Biochemist: The starting design is a nanobody against Fe2+ transport system protein A from Bacillota.

The target sequence is: MKDKYISLNNLPIGKKARVKLLTSEGTTRRRMLDLGLISDTVIEALQKSPSGDPVAYYIRGAVIALRSEEAAKILVEAL

The nanobody sequence is: DVQLVESGGGLVQAGGSLRLSCAASGFTFSSSTMYWGRQAPGKGREWVSGINHEDGEKAYASSVKGRFTISRDNAKNTLYLQMNNLKPEDTALYYCAKHLSPDGLEKYWGQGTQVTVSS

Structure prediction before any mutation:
């Protein structure tokens, strides 16, 4: 039952993924696109915060922290 | 109740084309991001394509990009998948789906339409 197309919050630390589609809307969607979460961008899950949320991701040369609820709205292809 | 009914599948020779349709009811279609998925015999479900409701952004699995085109007609509550240059590995039961859940599984999806590509 495991699908290689998953929500970003389910990507294990140290793994890479390719962005496919955002399900967020409005200003949240615009913000995510501005951060470089556009189709086919490769991202990497780097590190959980000490509390386990947010998680740091490498996106187009920048390190961006995303909370689980934000990452859940990003469909990715696990690589 | 959410209802998704796929049609347009069939038997086609490699290199051929098919256009799948998904008739949607029971929800506000124009406000929903929609997806196509497929399941080949003996394999797990594979996401194929998606189209965002807000700006119409389209995305494709790497295996179909450049050959398949997703589109929607909000006036007809219908989702489409134009499949060109079909290959035997495209043989599968094709499903449309509403909204990808956070754990990667769709909550609502149709019964499917069979596509069989012969060599």
């Amino acid at each position: 039952m495991k699908d290689k197309y998953i929500s970003l919050n389910n990507l294990p630390i140290g793994k890479k993924a390719r962005v496919k589609l955002l399900t967020s809307e409005g200003t949240t969607r615009r913000r995510m696109l501005d951060l470089g979460l556009i189709s086919d961008t490769v991202i990497e899950a780097l590190q959980k915060s000490p509390s386990g949320d947010p998680v740091a991701y490498y996106i187009r040369g920048a390190v961006i922290a995303l909370r689980s609820e934000e990452a859940a709205k990003i469909l990715v292809e696990a690589l | 109740d959410v209802q998704l009914v796929e049609s347009g599948g069939g038997l086609v020779q490699a290199g051929g084309s098919l256009r799948l349709s998904c008739a949607a009811s029971g929800f506000t279609f124009s406000s929903s991001t929609m997806y196509w998925g497929r399941q080949a015999p003996g394999k797990g479900r594979e996401w194929v394509s998606g189209i965002n409701h807000e700006d119409g952004e389209k995305a494709y699995a790497s295996s179909v990009k450049g050959r398949f085109t997703i589109s929607r007609d909000n006036a007809k509550n219908t989702l489409y998948l134009q499949m060109n240059n079909l290959k035997p590995e495209d043989t599968a039961l094709y499903y449309c789906a509403k909204h990808l859940s956070p754990d990667g599984l769709e909550k609502y999806w149709g019964q499917g339409t069979q596509v069989t590509v012969s060599s």

How does it sit?

Structural biologist: All structures and binding effects here come from computational prediction, not measurement. Numbering is sequential along each chain, with no antibody scheme.

CDR2 supplies much of the interface. Its Asp55 and Glu57 form salt bridges with target Arg29, while Asn52, His53 and Glu54 hydrogen-bond along the target's Leu22 to Gly26 stretch. Binder Tyr35, Trp47, Ala59 and Ala61 cover a strand surface made of target Tyr5, Lys20, Leu21 and Leu75. Framework Lys65 pairs with target Asp40, and the backbone of CDR3 Pro102 hydrogen-bonds to target Ser7 and Asn10.

Biochemist: Call the best design so far the template. What does the first trial, binder Ala59 to Asp, do?

Structural biologist: Predicted affinity is much lower. Ala59 rests against target Lys20 and Leu21, and the Asp variant has no reliable docked position. A nearby lysine might seem inviting, but there may be too little room for a carboxylate, which is also costly to strip of water.

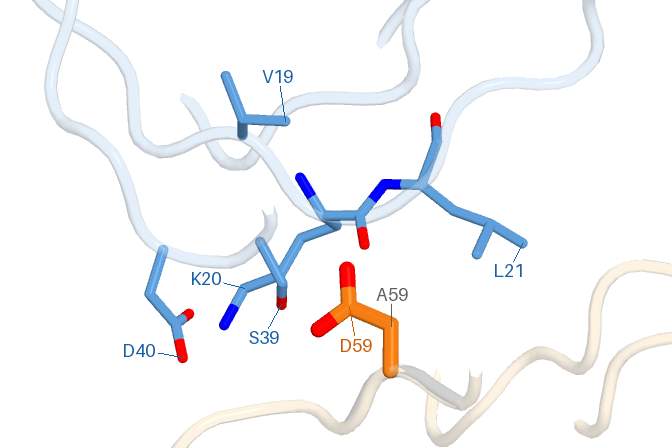
Ala59 to Asp is overlaid on the earlier pose near target Lys20, Leu21 and Asp40, with the old side chain gray, the new one orange and target residues blue. Each close-up shows one of several predicted models, with close polar atoms joined by dashes; the description keeps to bonds found in a majority of the models.

Biochemist: And Ala59 to Val?

Structural biologist: That is also a large predicted loss, with the binding mode again uncertain. Valine is uncharged and should suit target Leu21 chemically, so size is the likelier problem shared by both mutations.

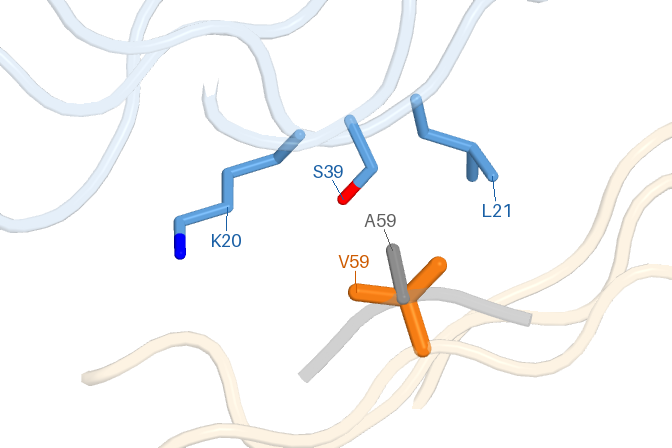
Ala59 to Val is shown beside target Lys20, Leu21 and Ser39.

Biochemist: What about Asp103 to Leu, in CDR3?

Structural biologist: It is predicted to be neutral. Asp103 has no stable contact in this template, and leucine only grazes target Asn10, probably burying too little surface to matter. The mutation is not kept.

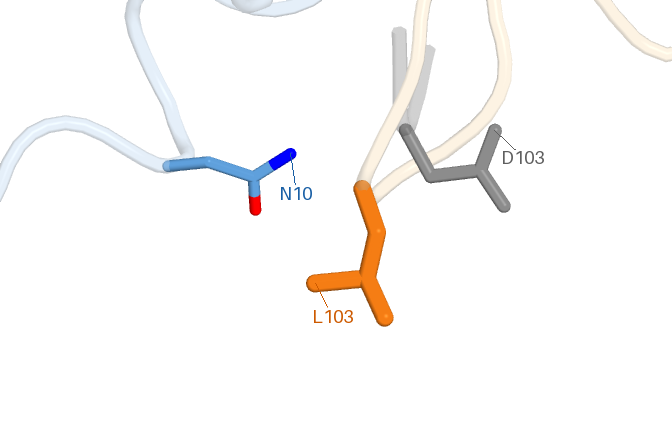
Asp103 to Leu appears with target Asn10.

Biochemist: Suppose binder Ser101 goes to Arg and Gly104 to Ser together.

Structural biologist: Predicted binding is essentially unchanged. Neither CDR3 position engages the target consistently, before or after, so the added charge finds no partner. The starting design remains the template.

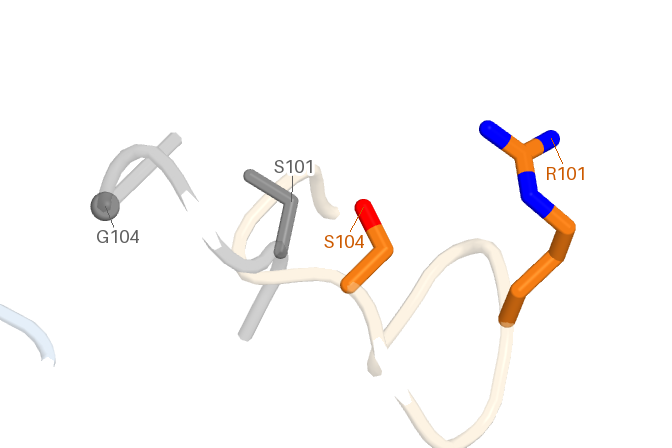
Ser101 to Arg and Gly104 to Ser are shown with the old binder laid onto the new pose and no target residue close enough to draw.

Biochemist: How does Asn52 to His fare, in CDR2?

Structural biologist: It brings a large predicted gain and becomes the template. Asn52 hydrogen-bonds to the backbone of target Leu22 and leans on Arg29. Histidine instead bonds to the target's Ser24 backbone and to Arg29, while lying against Thr23 and Arg29. Its ring can both donate and accept hydrogen bonds, which plausibly lets it link the target's loop and helix. Binder Glu54 ends up near the like charge of target Glu25, apparently a tolerable cost.

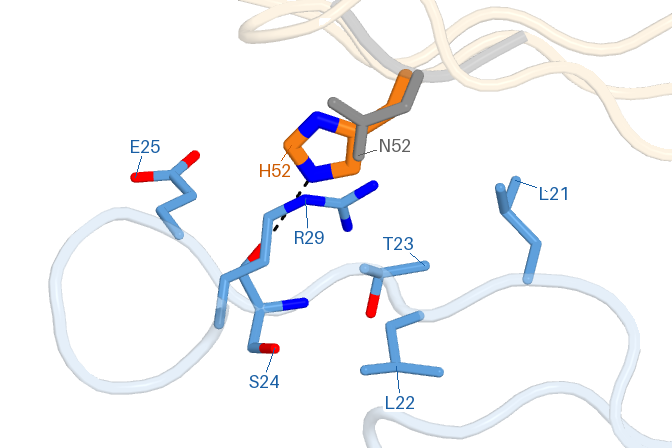
Asn52 to His is shown among target Leu22, Thr23, Ser24, Glu25 and Arg29.

Biochemist: With His52 in place, what does binder Glu57 to Trp do?

Structural biologist: It is predicted to diminish binding sharply. Glu57 lies against target Leu21 and forms a salt bridge with Arg29, whereas the tryptophan variant cannot be placed with confidence. Losing the charge, adding bulk or both could be responsible.

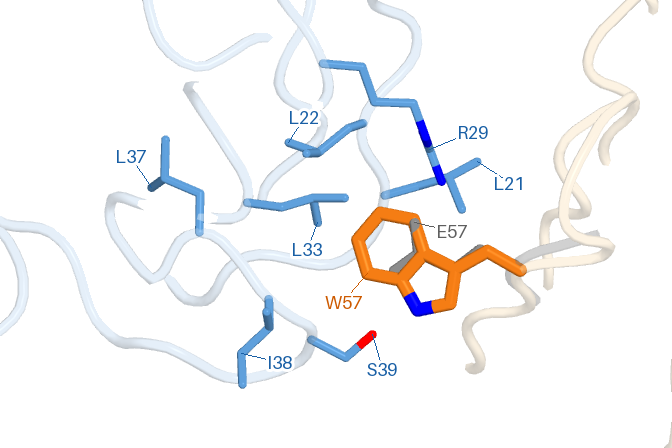
Glu57 to Trp is drawn with target Leu21, Arg29, Leu33 and their neighbours.

Biochemist: And tryptophan in place of binder Ala59?

Structural biologist: Predicted affinity is far lower. The close fit against target Lys20 and Leu21 gives way to an uncertain pose. Acidic, branched and aromatic replacements all behave alike, suggesting that this spot has room for little more than a methyl group.

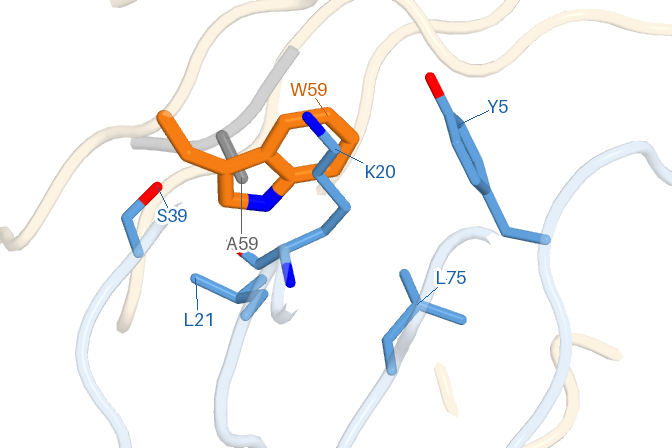
Ala59 to Trp is shown near target Tyr5, Lys20, Leu21 and Leu75.

Biochemist: What happens with binder Gly104 to Ser alone?

Structural biologist: Predicted binding is improved, and Ser104 joins the template. Neither residue holds a lasting contact with the target, so the contacts do not explain it. Serine might restrain CDR3, being less flexible than glycine. The earlier neutral trial included Arg101 and lacked His52, and either difference could matter.

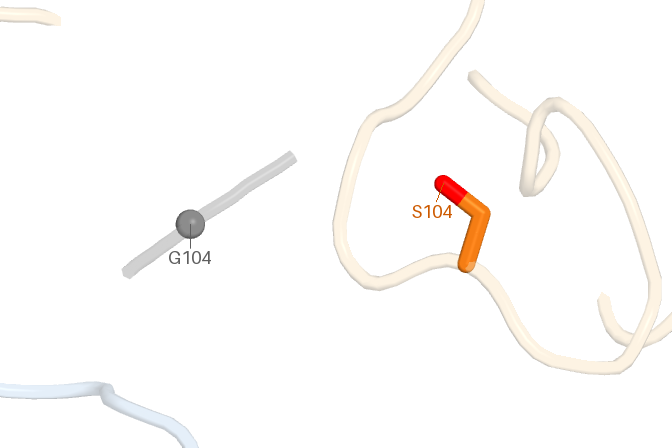
Gly104 to Ser is shown with the old binder superposed on the new pose and no target residue within drawing range.

Biochemist: Back in CDR2, what about Glu54 to Tyr?

Structural biologist: That is predicted to be strongly deleterious. Despite their shared charge, Glu54 nestles against target Glu25, and it hydrogen-bonds to the backbone of target Gly26. Tyrosine gives up both contacts and merely brushes target Arg29. Binder His52 gains a bond to the target's Thr23 backbone, which seems too little to compensate.

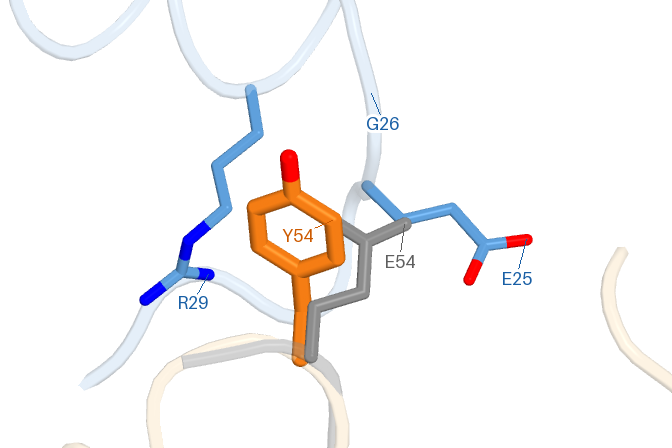
Glu54 to Tyr appears beside target Glu25, Gly26 and Arg29.

Biochemist: And its neighbour, His53 to Arg?

Structural biologist: Predicted binding is greatly reduced. His53 rests on target Glu25; arginine keeps that contact and adds a salt bridge, while binder His52 gains a bond to the target's Leu22 backbone. However, binder Glu54 loses its packing against target Glu25, and binder Ala59 against target Lys20. The longer side chain may form its ion pair at the expense of the surrounding fit.

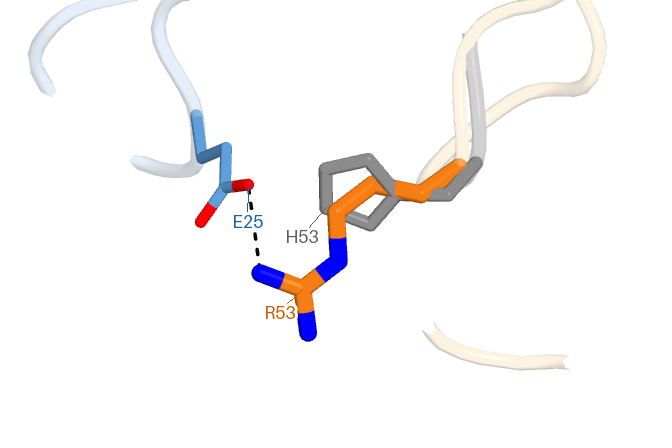
His53 to Arg is shown with target Glu25.

Biochemist: What comes of Asp103 to Tyr with Leu105 to Pro, in CDR3?

Structural biologist: A large predicted loss. In the current template, Asp103 forms a salt bridge with target Lys73 and Leu105 sits against target Ala72. Neither replacement keeps a steady contact, so CDR3 appears to lose its hold on that helix. The trial cannot apportion the loss between the mutations.

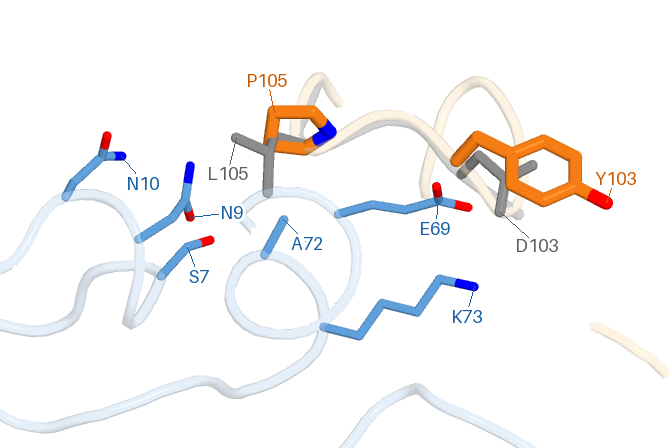
Asp103 to Tyr and Leu105 to Pro are drawn near target Ser7, Glu69, Ala72 and Lys73.

Biochemist: How about Thr33 to His in CDR1, with Pro102 to Tyr in CDR3?

Structural biologist: Together they give much lower predicted affinity. Thr33 only skims target Leu21, whereas histidine hydrogen-bonds to the target's Thr23 backbone and presses against Thr23 and Glu25. Binder position 102 has no persistent contact with either side chain, and framework Trp47 loses a backbone hydrogen bond to target Asp3. These contacts do not clearly explain so large a drop, and neither mutation is isolated.

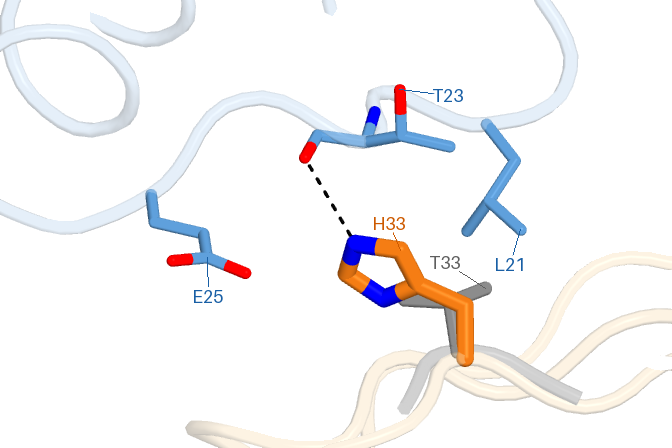
Thr33 to His is shown beside target Leu21, Thr23 and Glu25.

Biochemist: And Gly50 to Met with Asp55 to Glu, both in CDR2?

Structural biologist: The pair is predicted to be highly deleterious. In the template, Gly50 lies just within reach of target Leu21 and Asp55 pairs with target Arg29; the variant has no trustworthy pose. Methionine could crowd the interface, or the longer acid could displace the loop.

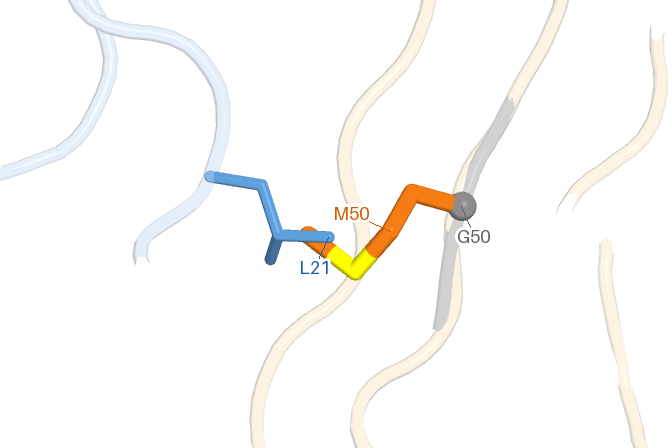
Gly50 to Met is overlaid on the earlier pose next to target Leu21.

Biochemist: What does reversing a binder charge do, with Glu54 to Lys?

Structural biologist: It is predicted to diminish binding greatly. Lysine still lies against target Glu25, but forms no salt bridge and loses the bond to the Gly26 backbone. Binder His53 also slips off Glu25, though His52 gains a bond to the target's Thr23 backbone. Both tyrosine and lysine forfeit the Gly26 bond, suggesting that it matters more than relieving the repulsion.

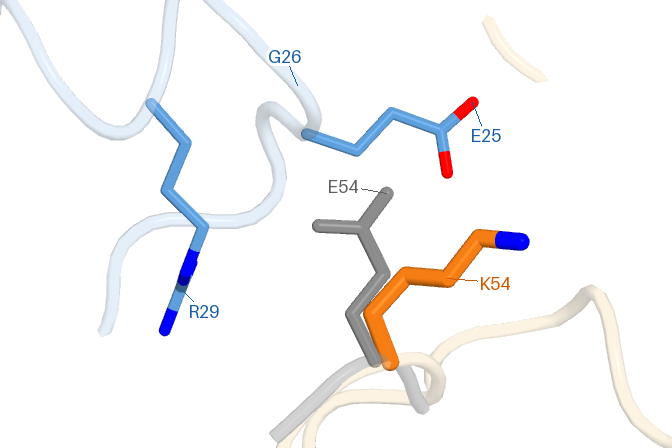
Glu54 to Lys is drawn with target Glu25, Gly26 and Arg29.

Biochemist: What about binder His53 to Trp together with Asp55 to Glu?

Structural biologist: Predicted binding is much reduced, and the contacts offer no clear reason. Tryptophan retains the packing against target Glu25 and adds a hydrogen bond to it. Glu55 retains the salt bridge with target Arg29 and adds packing, and the charge of binder Glu54 no longer sits close to Glu25. Both replacements are larger, so strain in CDR2 is possible, but neither can be singled out.

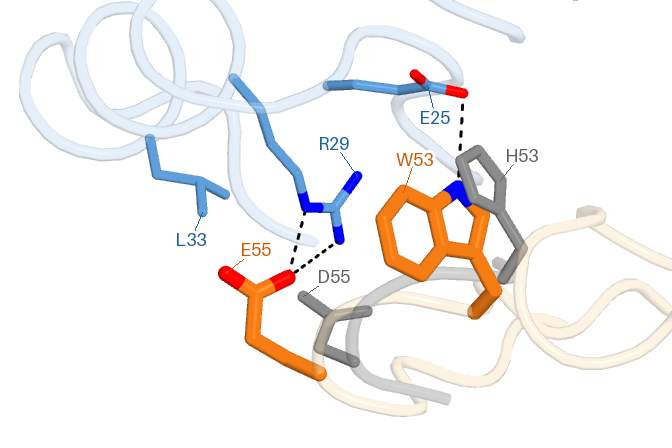
His53 to Trp and Asp55 to Glu appear with target Glu25, Arg29 and Leu33.

Biochemist: How do Tyr35 to Ala in CDR1 and Leu105 to Val in CDR3 fare?

Structural biologist: They are predicted to boost binding, and both enter the template. Tyr35 has only glancing contact with target Leu21 and Thr23, and alanine has none that lasts. Where Leu105 rests on target Ala72, valine fits against target Ser7, Ile74 and Leu75 and makes a backbone-to-backbone hydrogen bond with Ala72. Binder His52 and Pro102 gain hydrogen bonds to target Thr23, and His52 also meets Glu25. The smaller side chains may let CDR3 settle closer, though the credit belongs to the pair.

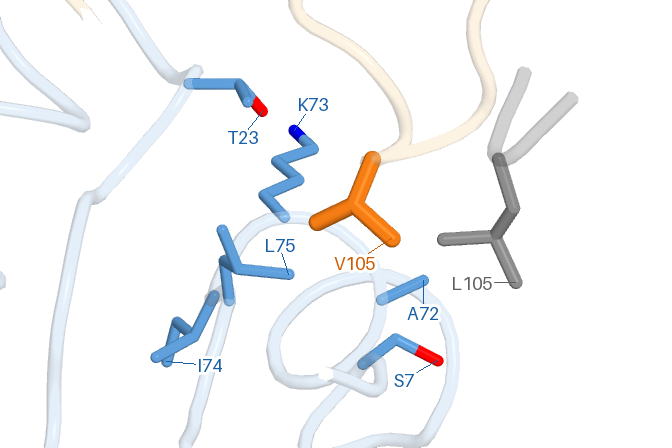
Leu105 to Val is shown near target Ser7, Ala72, Ile74 and Leu75, with the old binder laid onto the new pose.

Biochemist: And binder His52 to Ile?

Structural biologist: The predicted loss is large. His52 hydrogen-bonds to target Arg29 and the backbone of Thr23 and Ser24, and with isoleucine no dependable pose emerges. Its side chain cannot form hydrogen bonds, as both asparagine and histidine can, which probably leaves this polar site unsatisfied.

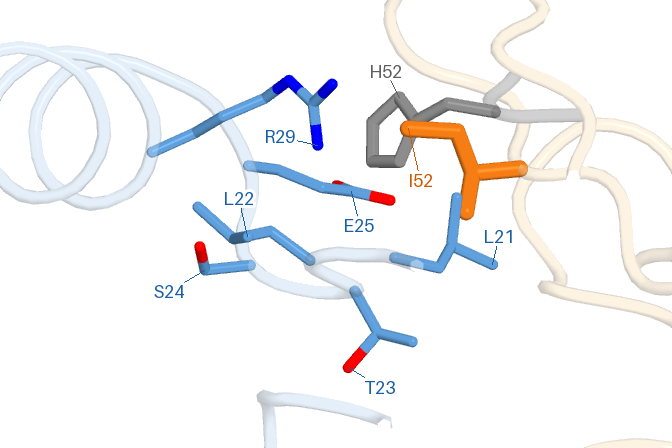
His52 to Ile is drawn among target Thr23, Ser24, Glu25 and Arg29.

Biochemist: Which design comes out best overall?

Structural biologist: The one carrying Tyr35 to Ala, Asn52 to His, Gly104 to Ser and Leu105 to Val. Its predicted affinity is far higher than the starting design's, and its interface is modelled with confidence.

Its sequence is: DVQLVESGGGLVQAGGSLRLSCAASGFTFSSSTMAWGRQAPGKGREWVSGIHHEDGEKAYASSVKGRFTISRDNAKNTLYLQMNNLKPEDTALYYCAKHLSPDSVEKYWGQGTQVTVSS

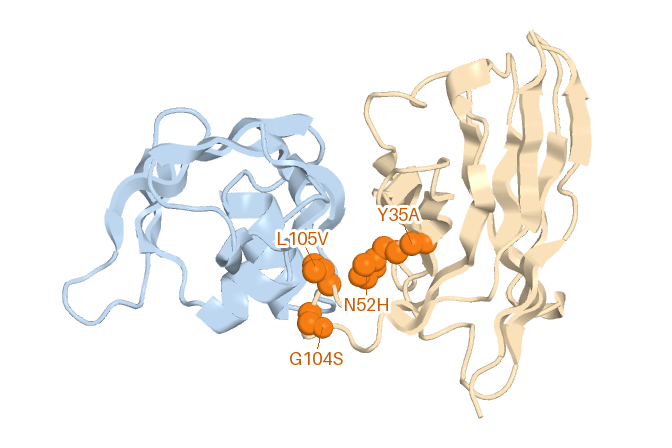
The whole final complex is shown with the target pale blue, the binder pale orange and side chains that differ from the start as orange spheres.

Biochemist: So what does this target want from a binder?

Structural biologist: The predictions favor a polar CDR2 fitted to the target's Thr23 to Gly26 loop and Arg29. That means histidine at binder position 52 for hydrogen bonds and packing, His53 against target Glu25, Glu54 reaching the target's Gly26 backbone, and the acids Asp55 and Glu57 paired with target Arg29.

On the target's strands, they favor a small Ala59 against target Lys20 and Leu21, with aromatic Trp47 over target Tyr5, Lys20 and Leu75. Trp47 and the salt bridge from binder Lys65 to target Asp40 appear in both starting and final designs, though no trial tests them.

In CDR3, they favor Asp103 paired with target Lys73, Ser104 with its backbone bonded to target Thr23, and a compact hydrophobic Val105 against target Ile74 and Leu75, accompanied by Ala35 in CDR1.

They argue against enlarging binder positions 53 or 59, putting a nonpolar residue at 52, or trading away the acids at 54 and 57. An extra salt bridge or hydrogen bond is a poor guide on its own, since several variants gain one and still have much lower predicted affinity.